Designing a minibinder against acyl-coenzyme A thioesterase THEM4

The target is bacterial acyl-coenzyme A thioesterase THEM4: MNEMLMDLERQEEVNLHRNCFACGSNNGIGLGLKFYKKEGGTVFGNFYADPKYEGYSGVIHGGIIATLLDSVMTHCLLMENIPAFTGRLLIKYSAPIRTGRIVRLEARIVGESRRVFTLEGKAFVEGKKVASAKARYMRPGPHHIPLDSQSVIPV

The starting binder is: QNFLSILIEEFGDLPISLIKEFLTALRKADEEEFDKVLAAFAGKVPPENRQRLINFADELYEKYGKKIIKKLLEELDEEEGSEDKKKKKKKKQ

Predicted structure:
Amino acid sequence: MNEMLMDLERQEEVNLHRNCFACGSNNGIGLGLKFYKKEGGTVFGNFYADPKYEGYSGVIHGGIIATLLDSVMTHCLLMENIPAFTGRLLIKYSAPIRTGRIVRLEARIVGESRRVFTLEGKAFVEGKKVASAKARYMRPGPHHIPLDSQSVIPV
Amino acid sequence: QNFLSILIEEFGDLPISLIKEFLTALRKADEEEFDKVLAAFAGKVPPENRQRLINFADELYEKYGKKIIKKLLEELDEEEGSEDKKKKKKKKQ
């Protein structure tokens, strides 16, 4: 892991997620998600399927479900101070998610090679898996919008 | 450490009785009932409080366990004051 990139993620002055749509504390229209690390490295969180996130009446929009899964998987890396961009995200929708329910999100890192991390995410309603994701996340490279990787100063 | 002040800051516009009902239900719930309690009470609060209520319950369980809920309920009883309880006890049926 690059020490300079780790230092960037450890400090308040480089909080890149304060206004994140999924989890940002400063985003007034965001989802308000919070995540927690469990034993074994699994990250989890719970989401209230508020009617304001509907696609079809009574059913949560598939794009919101994608955001939930992307966010819980990203937090597996963020909690390890690993900055990364979503490279590929494959989502399988197994059942509709009705409004008014609690959606439990779980994710873990399942692979790592050089600059690529492979993650797995799952969404559950009342103990049944309703969606899943597999994703690849990549550390910033020279062609990505920089997280100031070349000018980061450790604090 | 000071969960009562966090409760007041996050949910100060909610009746204390609703907060106590929520915490009592959480304390009694098993894993299967936990989601049902969250969903039921999220439906009873204003939209801006719903996800924050979920996050608060998760933090209690994951960081502190169910024991903290008993402590919070005792602190909320103290917050309501003994004078209000004396008034309520005066009206016996």

Nothing here is measured; every structure and outcome is a computed prediction.

How would a binder differing from the start only by Phe3→Leu and Ala40→Glu compare? Its predicted affinity is higher, and both replacements are kept. Neither position, in helix 1 and helix 3 respectively, touches the target steadily before or after, so contacts do not explain the gain.

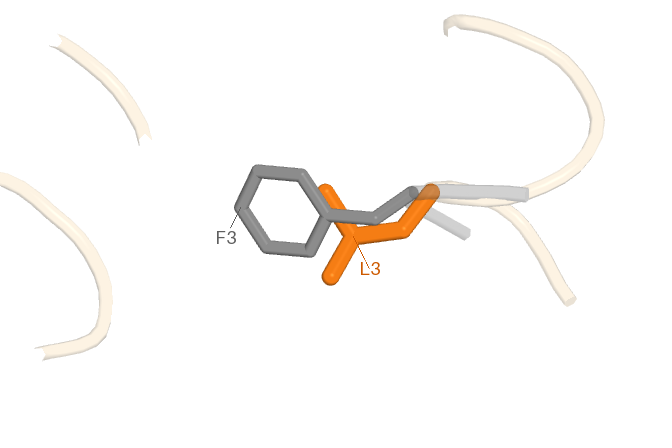
Phe3→Leu, with no target residue near enough to draw; close-ups show old side chains gray, new ones orange and target residues blue. Dashes in these pictures mark polar contacts in a single prediction; the text counts only contacts that most of the models share.

What does Ile54→Val, in helix 4, do to the best design so far? Predicted affinity rises, and valine stays. Isoleucine rests against the target's Asn46 and Ile102; the shorter valine keeps only Asn46, and binder Ala39 also loses its hold on Ile102. A smaller side chain may seat more comfortably, though lost contacts alone cannot explain an improvement.

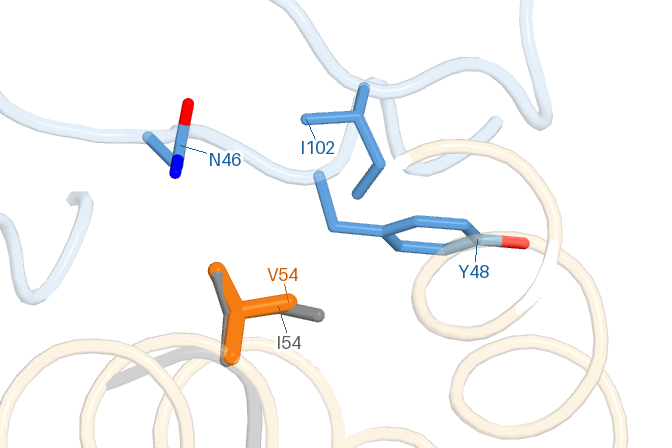
Ile54→Val beside target Asn46, Tyr48 and Ile102.

Which way do Asp35→Ser, Ala42→Gln and Pro47→Arg move binding? Sharply downward in the prediction, so they are dropped. In helix 3, Asp35 lies against target Ile102 and Ala42 against target Tyr48, while Pro47 in helix 4 has no lasting contact. The variant cannot be placed reliably. Glutamine might crowd Tyr48, but this step cannot single out a cause.

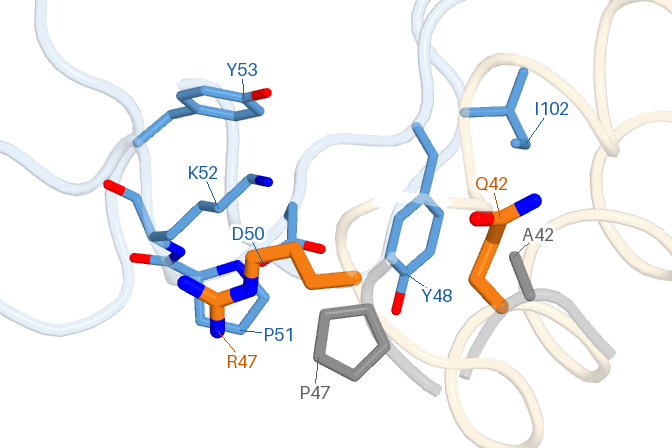
Ala42→Gln and Pro47→Arg, laid onto the earlier pose, near target Tyr48, Asp50 and Ile102.

How would a version with Leu38→Met, Arg50→Pro and Asn55→Asp compare? Its expected affinity is far lower, and it is discarded. Originally, Leu38 meets target Ile102, and Arg50 lies on target Tyr48 while forming a salt bridge with target Asp50. Asn55 touches target Lys34 and hydrogen-bonds to the backbone of target Gly32. No dependable pose emerges afterward. Proline removes the charge and may distort helix 4, while aspartate cannot donate asparagine's hydrogen bond; either could contribute.

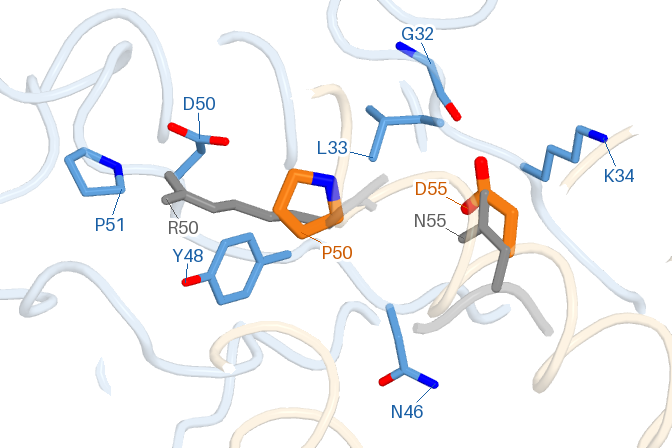
Asn55→Asp and Arg50→Pro near target Gly32, Lys34, Tyr48 and Asp50.

What change follows from Gln51→Ala and Glu59→Lys, both in helix 4? Predicted affinity falls steeply, and the pair is rejected. Gln51 nestles against the target's Gly32 and Phe47 and hydrogen-bonds to its backbone at Asn46 and Tyr48; Glu59 leans on target Tyr36. The new pose is uncertain, but alanine has no amide to make those bonds, a plausible cause of the loss.

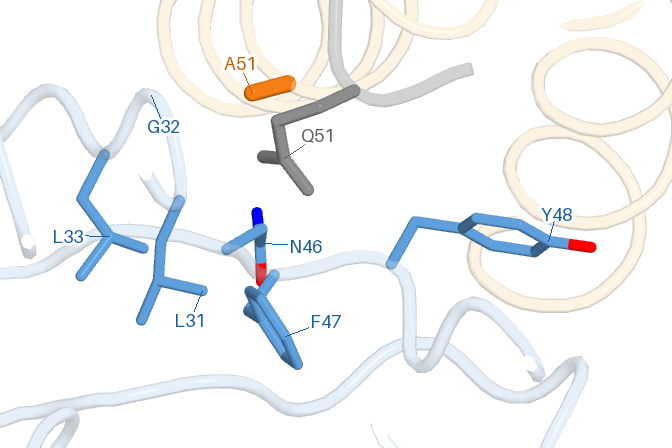
Gln51→Ala among target Gly32, Asn46, Phe47 and Tyr48.

In what direction do Ala39→Glu, Pro47→Gln and Asn55→Leu take binding? Far downward in the model, so none is kept. Where alanine only grazed the target, Glu39 gains a salt bridge with Arg101 and a hydrogen bond to the backbone of Ile102, but sits near the target's like-charged Glu126. Gln47 newly touches target Lys52. Leu55 still meets target Lys34 but loses the bond to Gly32 and the one from its own backbone to Tyr36. Repulsion and lost bonds may outweigh the additions.

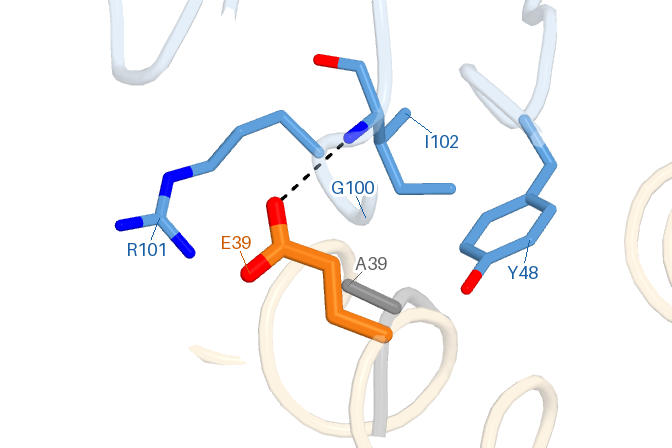
Ala39→Glu near target Tyr48, Gly100, Arg101 and Ile102.

How would Glu59→Phe alone compare with the best design so far? Predicted affinity is comparable, and glutamate remains. The new ring only brushes target Tyr36, which glutamate lay against. Placing one aromatic residue near another does not ensure useful stacking.

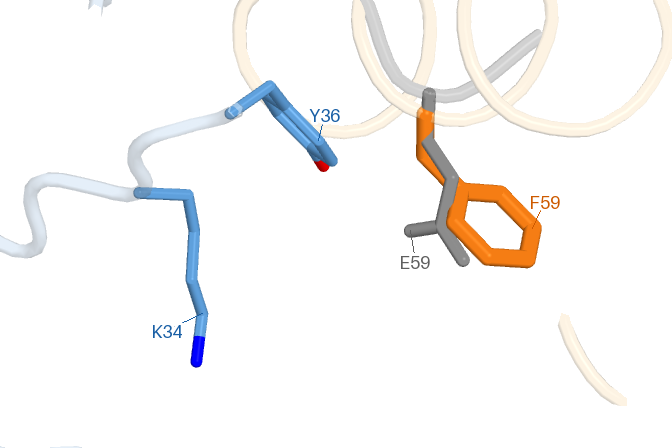
Glu59→Phe near target Lys34 and Tyr36.

What happens with Asp58→Thr, Lys63→Val and Tyr64→Lys along helix 4? Predicted affinity rises, and all three are carried forward. Thr58 preserves aspartate's contact with target Tyr36 and its hydrogen bond to target Asn46, though it no longer packs against Asn46. Val63 reaches Tyr36, which lysine did not, and position 64 stays clear of the target. Binder Glu62 leaves Tyr36, gaining a hydrogen bond to Asn46 and a salt bridge with target Arg104. Nonpolar cover for the tyrosine and these new polar links may both help, but no replacement can take sole credit.

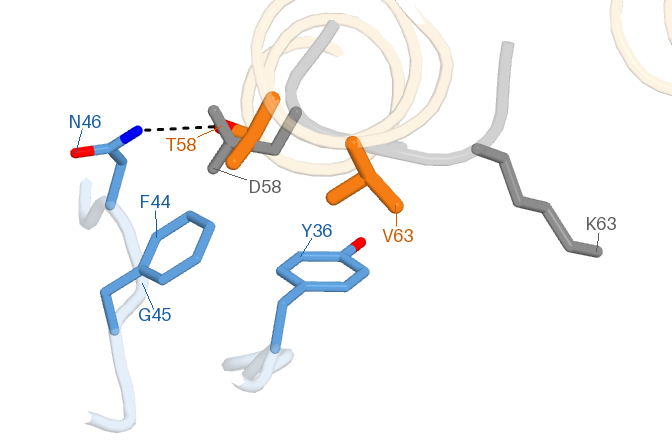
Asp58→Thr and Lys63→Val near target Tyr36, Phe44 and Asn46.

Which way does Arg50→Phe move binding? Downward, by prediction, so arginine stays. Phenylalanine still lies on target Tyr48 but cannot pair with target Asp50, and a new contact between binder Thr58 and target Phe44 does not compensate. This lone replacement suggests that the positive charge matters.

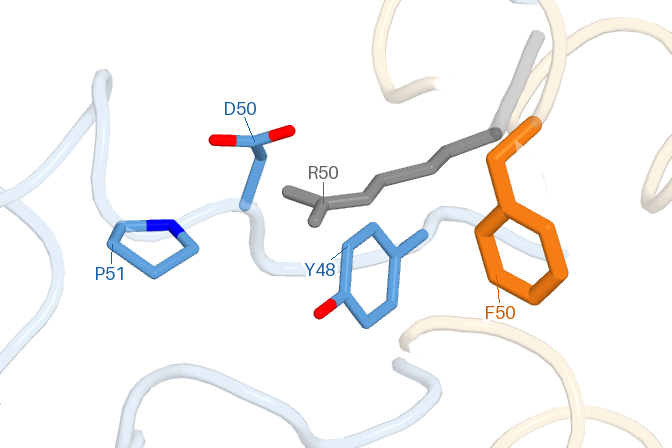
Arg50→Phe beside target Tyr48, Asp50 and Pro51.

How would a version carrying only Glu59→Lys compare? Its computed affinity is roughly unchanged, and it is not adopted. Lysine keeps the contact with target Tyr36 and also reaches target Leu8. That tolerance points to Gln51→Ala as the likelier cause of the earlier paired loss, although the surrounding helix has since changed.

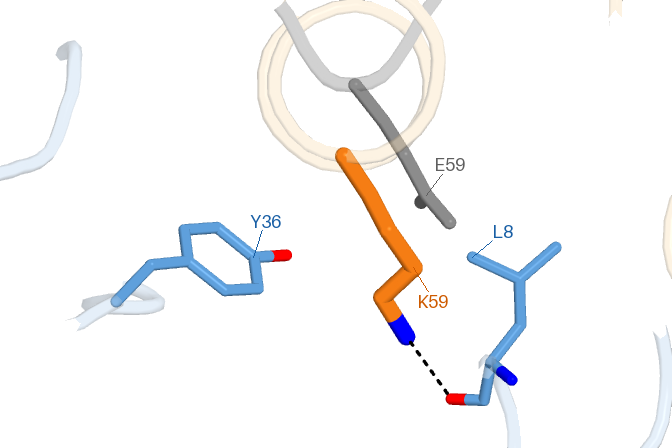
Glu59→Lys near target Leu8 and Tyr36.

What results from Val54→Ile with Asn55→Ala? Predicted affinity falls, and both are set aside. Ile54 and binder Ala39 regain contact with target Ile102. Ala55 still touches target Lys34, but the hydrogen bonds to Gly32 and Tyr36 disappear. Losing them may hurt, yet this step also undoes a favorable replacement, so the blame cannot be apportioned.

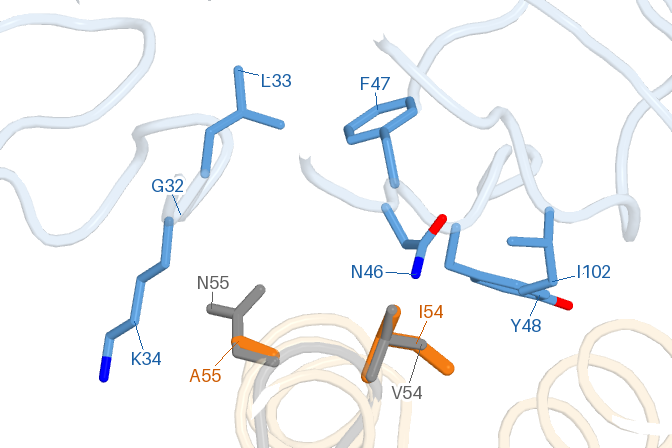
Asn55→Ala and Val54→Ile near target Gly32, Lys34, Asn46 and Ile102.

Does Leu76→Val, in helix 5, move binding either way? In the model it stays put, and leucine is retained. Neither side chain makes lasting contact with the target.

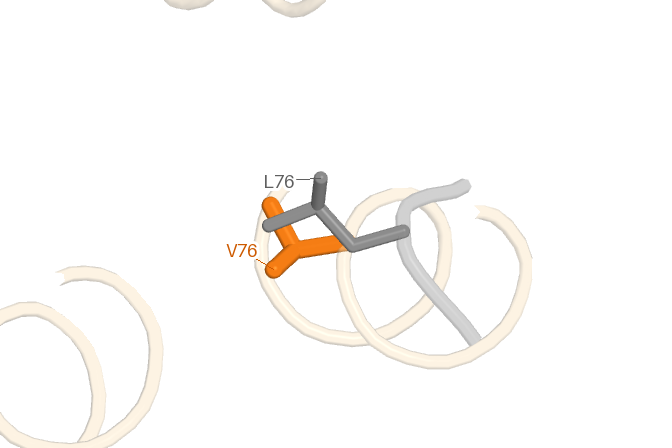
Leu76→Val, with no target residue near enough to draw.

How would Ile16→Phe, in helix 2, combined with Leu76→Val compare? Expected affinity is about the same, and neither is kept. Both positions remain off the interface, and a new contact between binder Leu38 and target Asn46 brings no clear benefit.

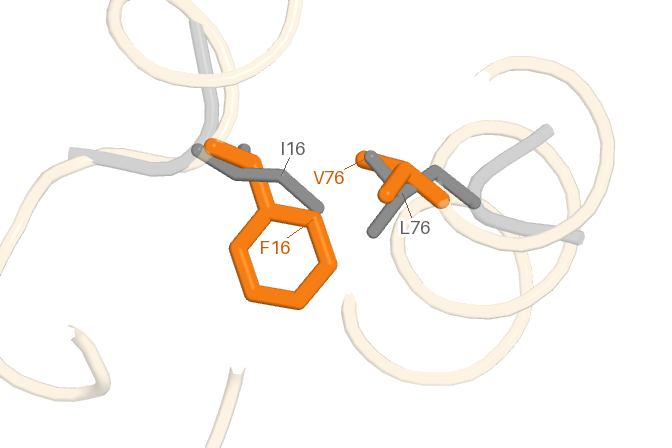
Ile16→Phe and Leu76→Val, with no target residue in range.

What change comes from Phe34→Asn and Arg50→Leu? Predicted affinity falls a long way, and the pair is dropped. Leu50 holds on to target Tyr48 but forfeits the salt bridge with Asp50, while binder Thr58 picks up target Phe44. Phe34 only skimmed target Asn46, and asparagine has no steady contact. The missing charge probably contributes, and removing a large nonpolar residue from helix 3 might also weaken the binder's fold.

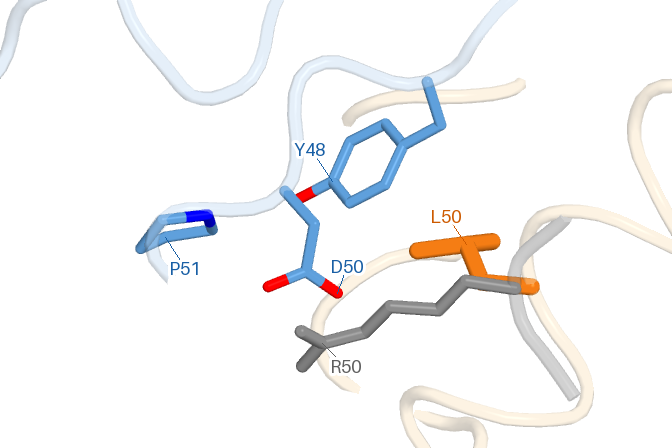
Arg50→Leu beside target Tyr48, Asp50 and Pro51.

In what direction, if any, do Phe11→Gly, Ala57→Gly and Glu59→Lys shift binding? The prediction barely moves, and none is adopted. Positions 11 and 57 stay off the target, and Lys59 meets Tyr36 as glutamate does. Binder Leu38 gains contact with target Asn46, and Ala39 and Val54 with target Ile102, again without evident reward.

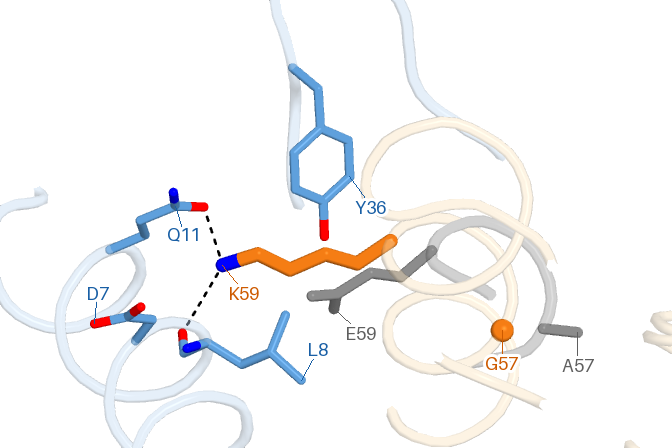
Glu59→Lys and Ala57→Gly near target Leu8, Gln11 and Tyr36.

How would a version with Gly43→Lys, Arg50→Glu and Gln51→Asn compare? Its predicted affinity is lower, and it is rejected. Lys43, in helix 3, grazes target Tyr48 as glycine did, along with Gly100. Glu50 still lies on Tyr48 but puts a negative charge beside target Asp50. The shorter Asn51 keeps target Gly32 and bonds to the backbone of Leu31, losing Phe47 and the bonds to Asn46 and Tyr48. Repulsion and shorter reach are both plausible causes.

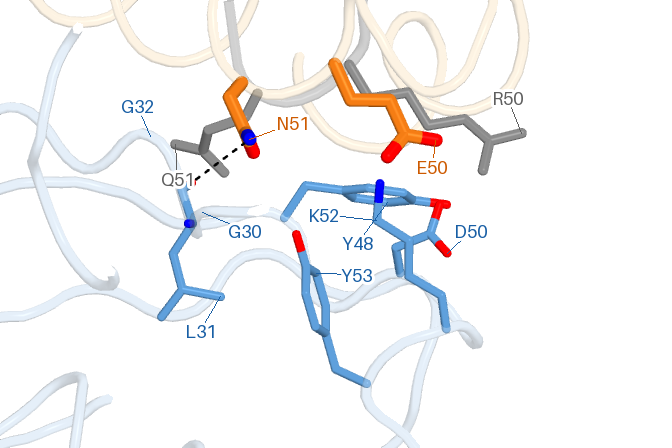
Gln51→Asn and Arg50→Glu near target Leu31, Gly32, Tyr48 and Asp50.

The best design overall carries Phe3→Leu, Ala40→Glu, Ile54→Val, Asp58→Thr, Lys63→Val and Tyr64→Lys. It is predicted to bind far better than the start, with a confidently modelled interface.

Its sequence is: QNLLSILIEEFGDLPISLIKEFLTALRKADEEEFDKVLAEFAGKVPPENRQRLVNFATELYEVKGKKIIKKLLEELDEEEGSEDKKKKKKKKQ

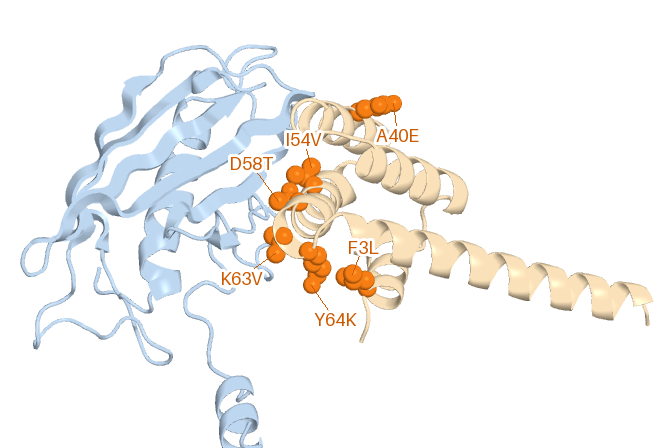
The final complex, target pale blue and binder pale orange, with side chains that differ from the start as orange spheres.

What does this target want from a binder? The predictions favor an interface carried by helix 4. Arg50 supplies both packing on target Tyr48 and a positive charge for target Asp50. Gln51 and Asn55 offer amides that reach the target's backbone, though neither was replaced alone. Valine is preferred to isoleucine at 54. Thr58, Glu62 and Val63 together suit the target's Tyr36, Phe44, Asn46 and Arg104, while position 59 accepts glutamate, lysine or phenylalanine. In helix 3, Asp35 and Leu38 cover target Ile102, and the small Ala42 meets Tyr48.

The predictions argue against neutral or acidic residues at binder position 50, against shortening Gln51 and against losing the amide at 55. More tentatively, they discourage enlarging Ala39 or Ala42 and making Phe34 polar. Extra contacts alone are no guarantee of better predicted binding.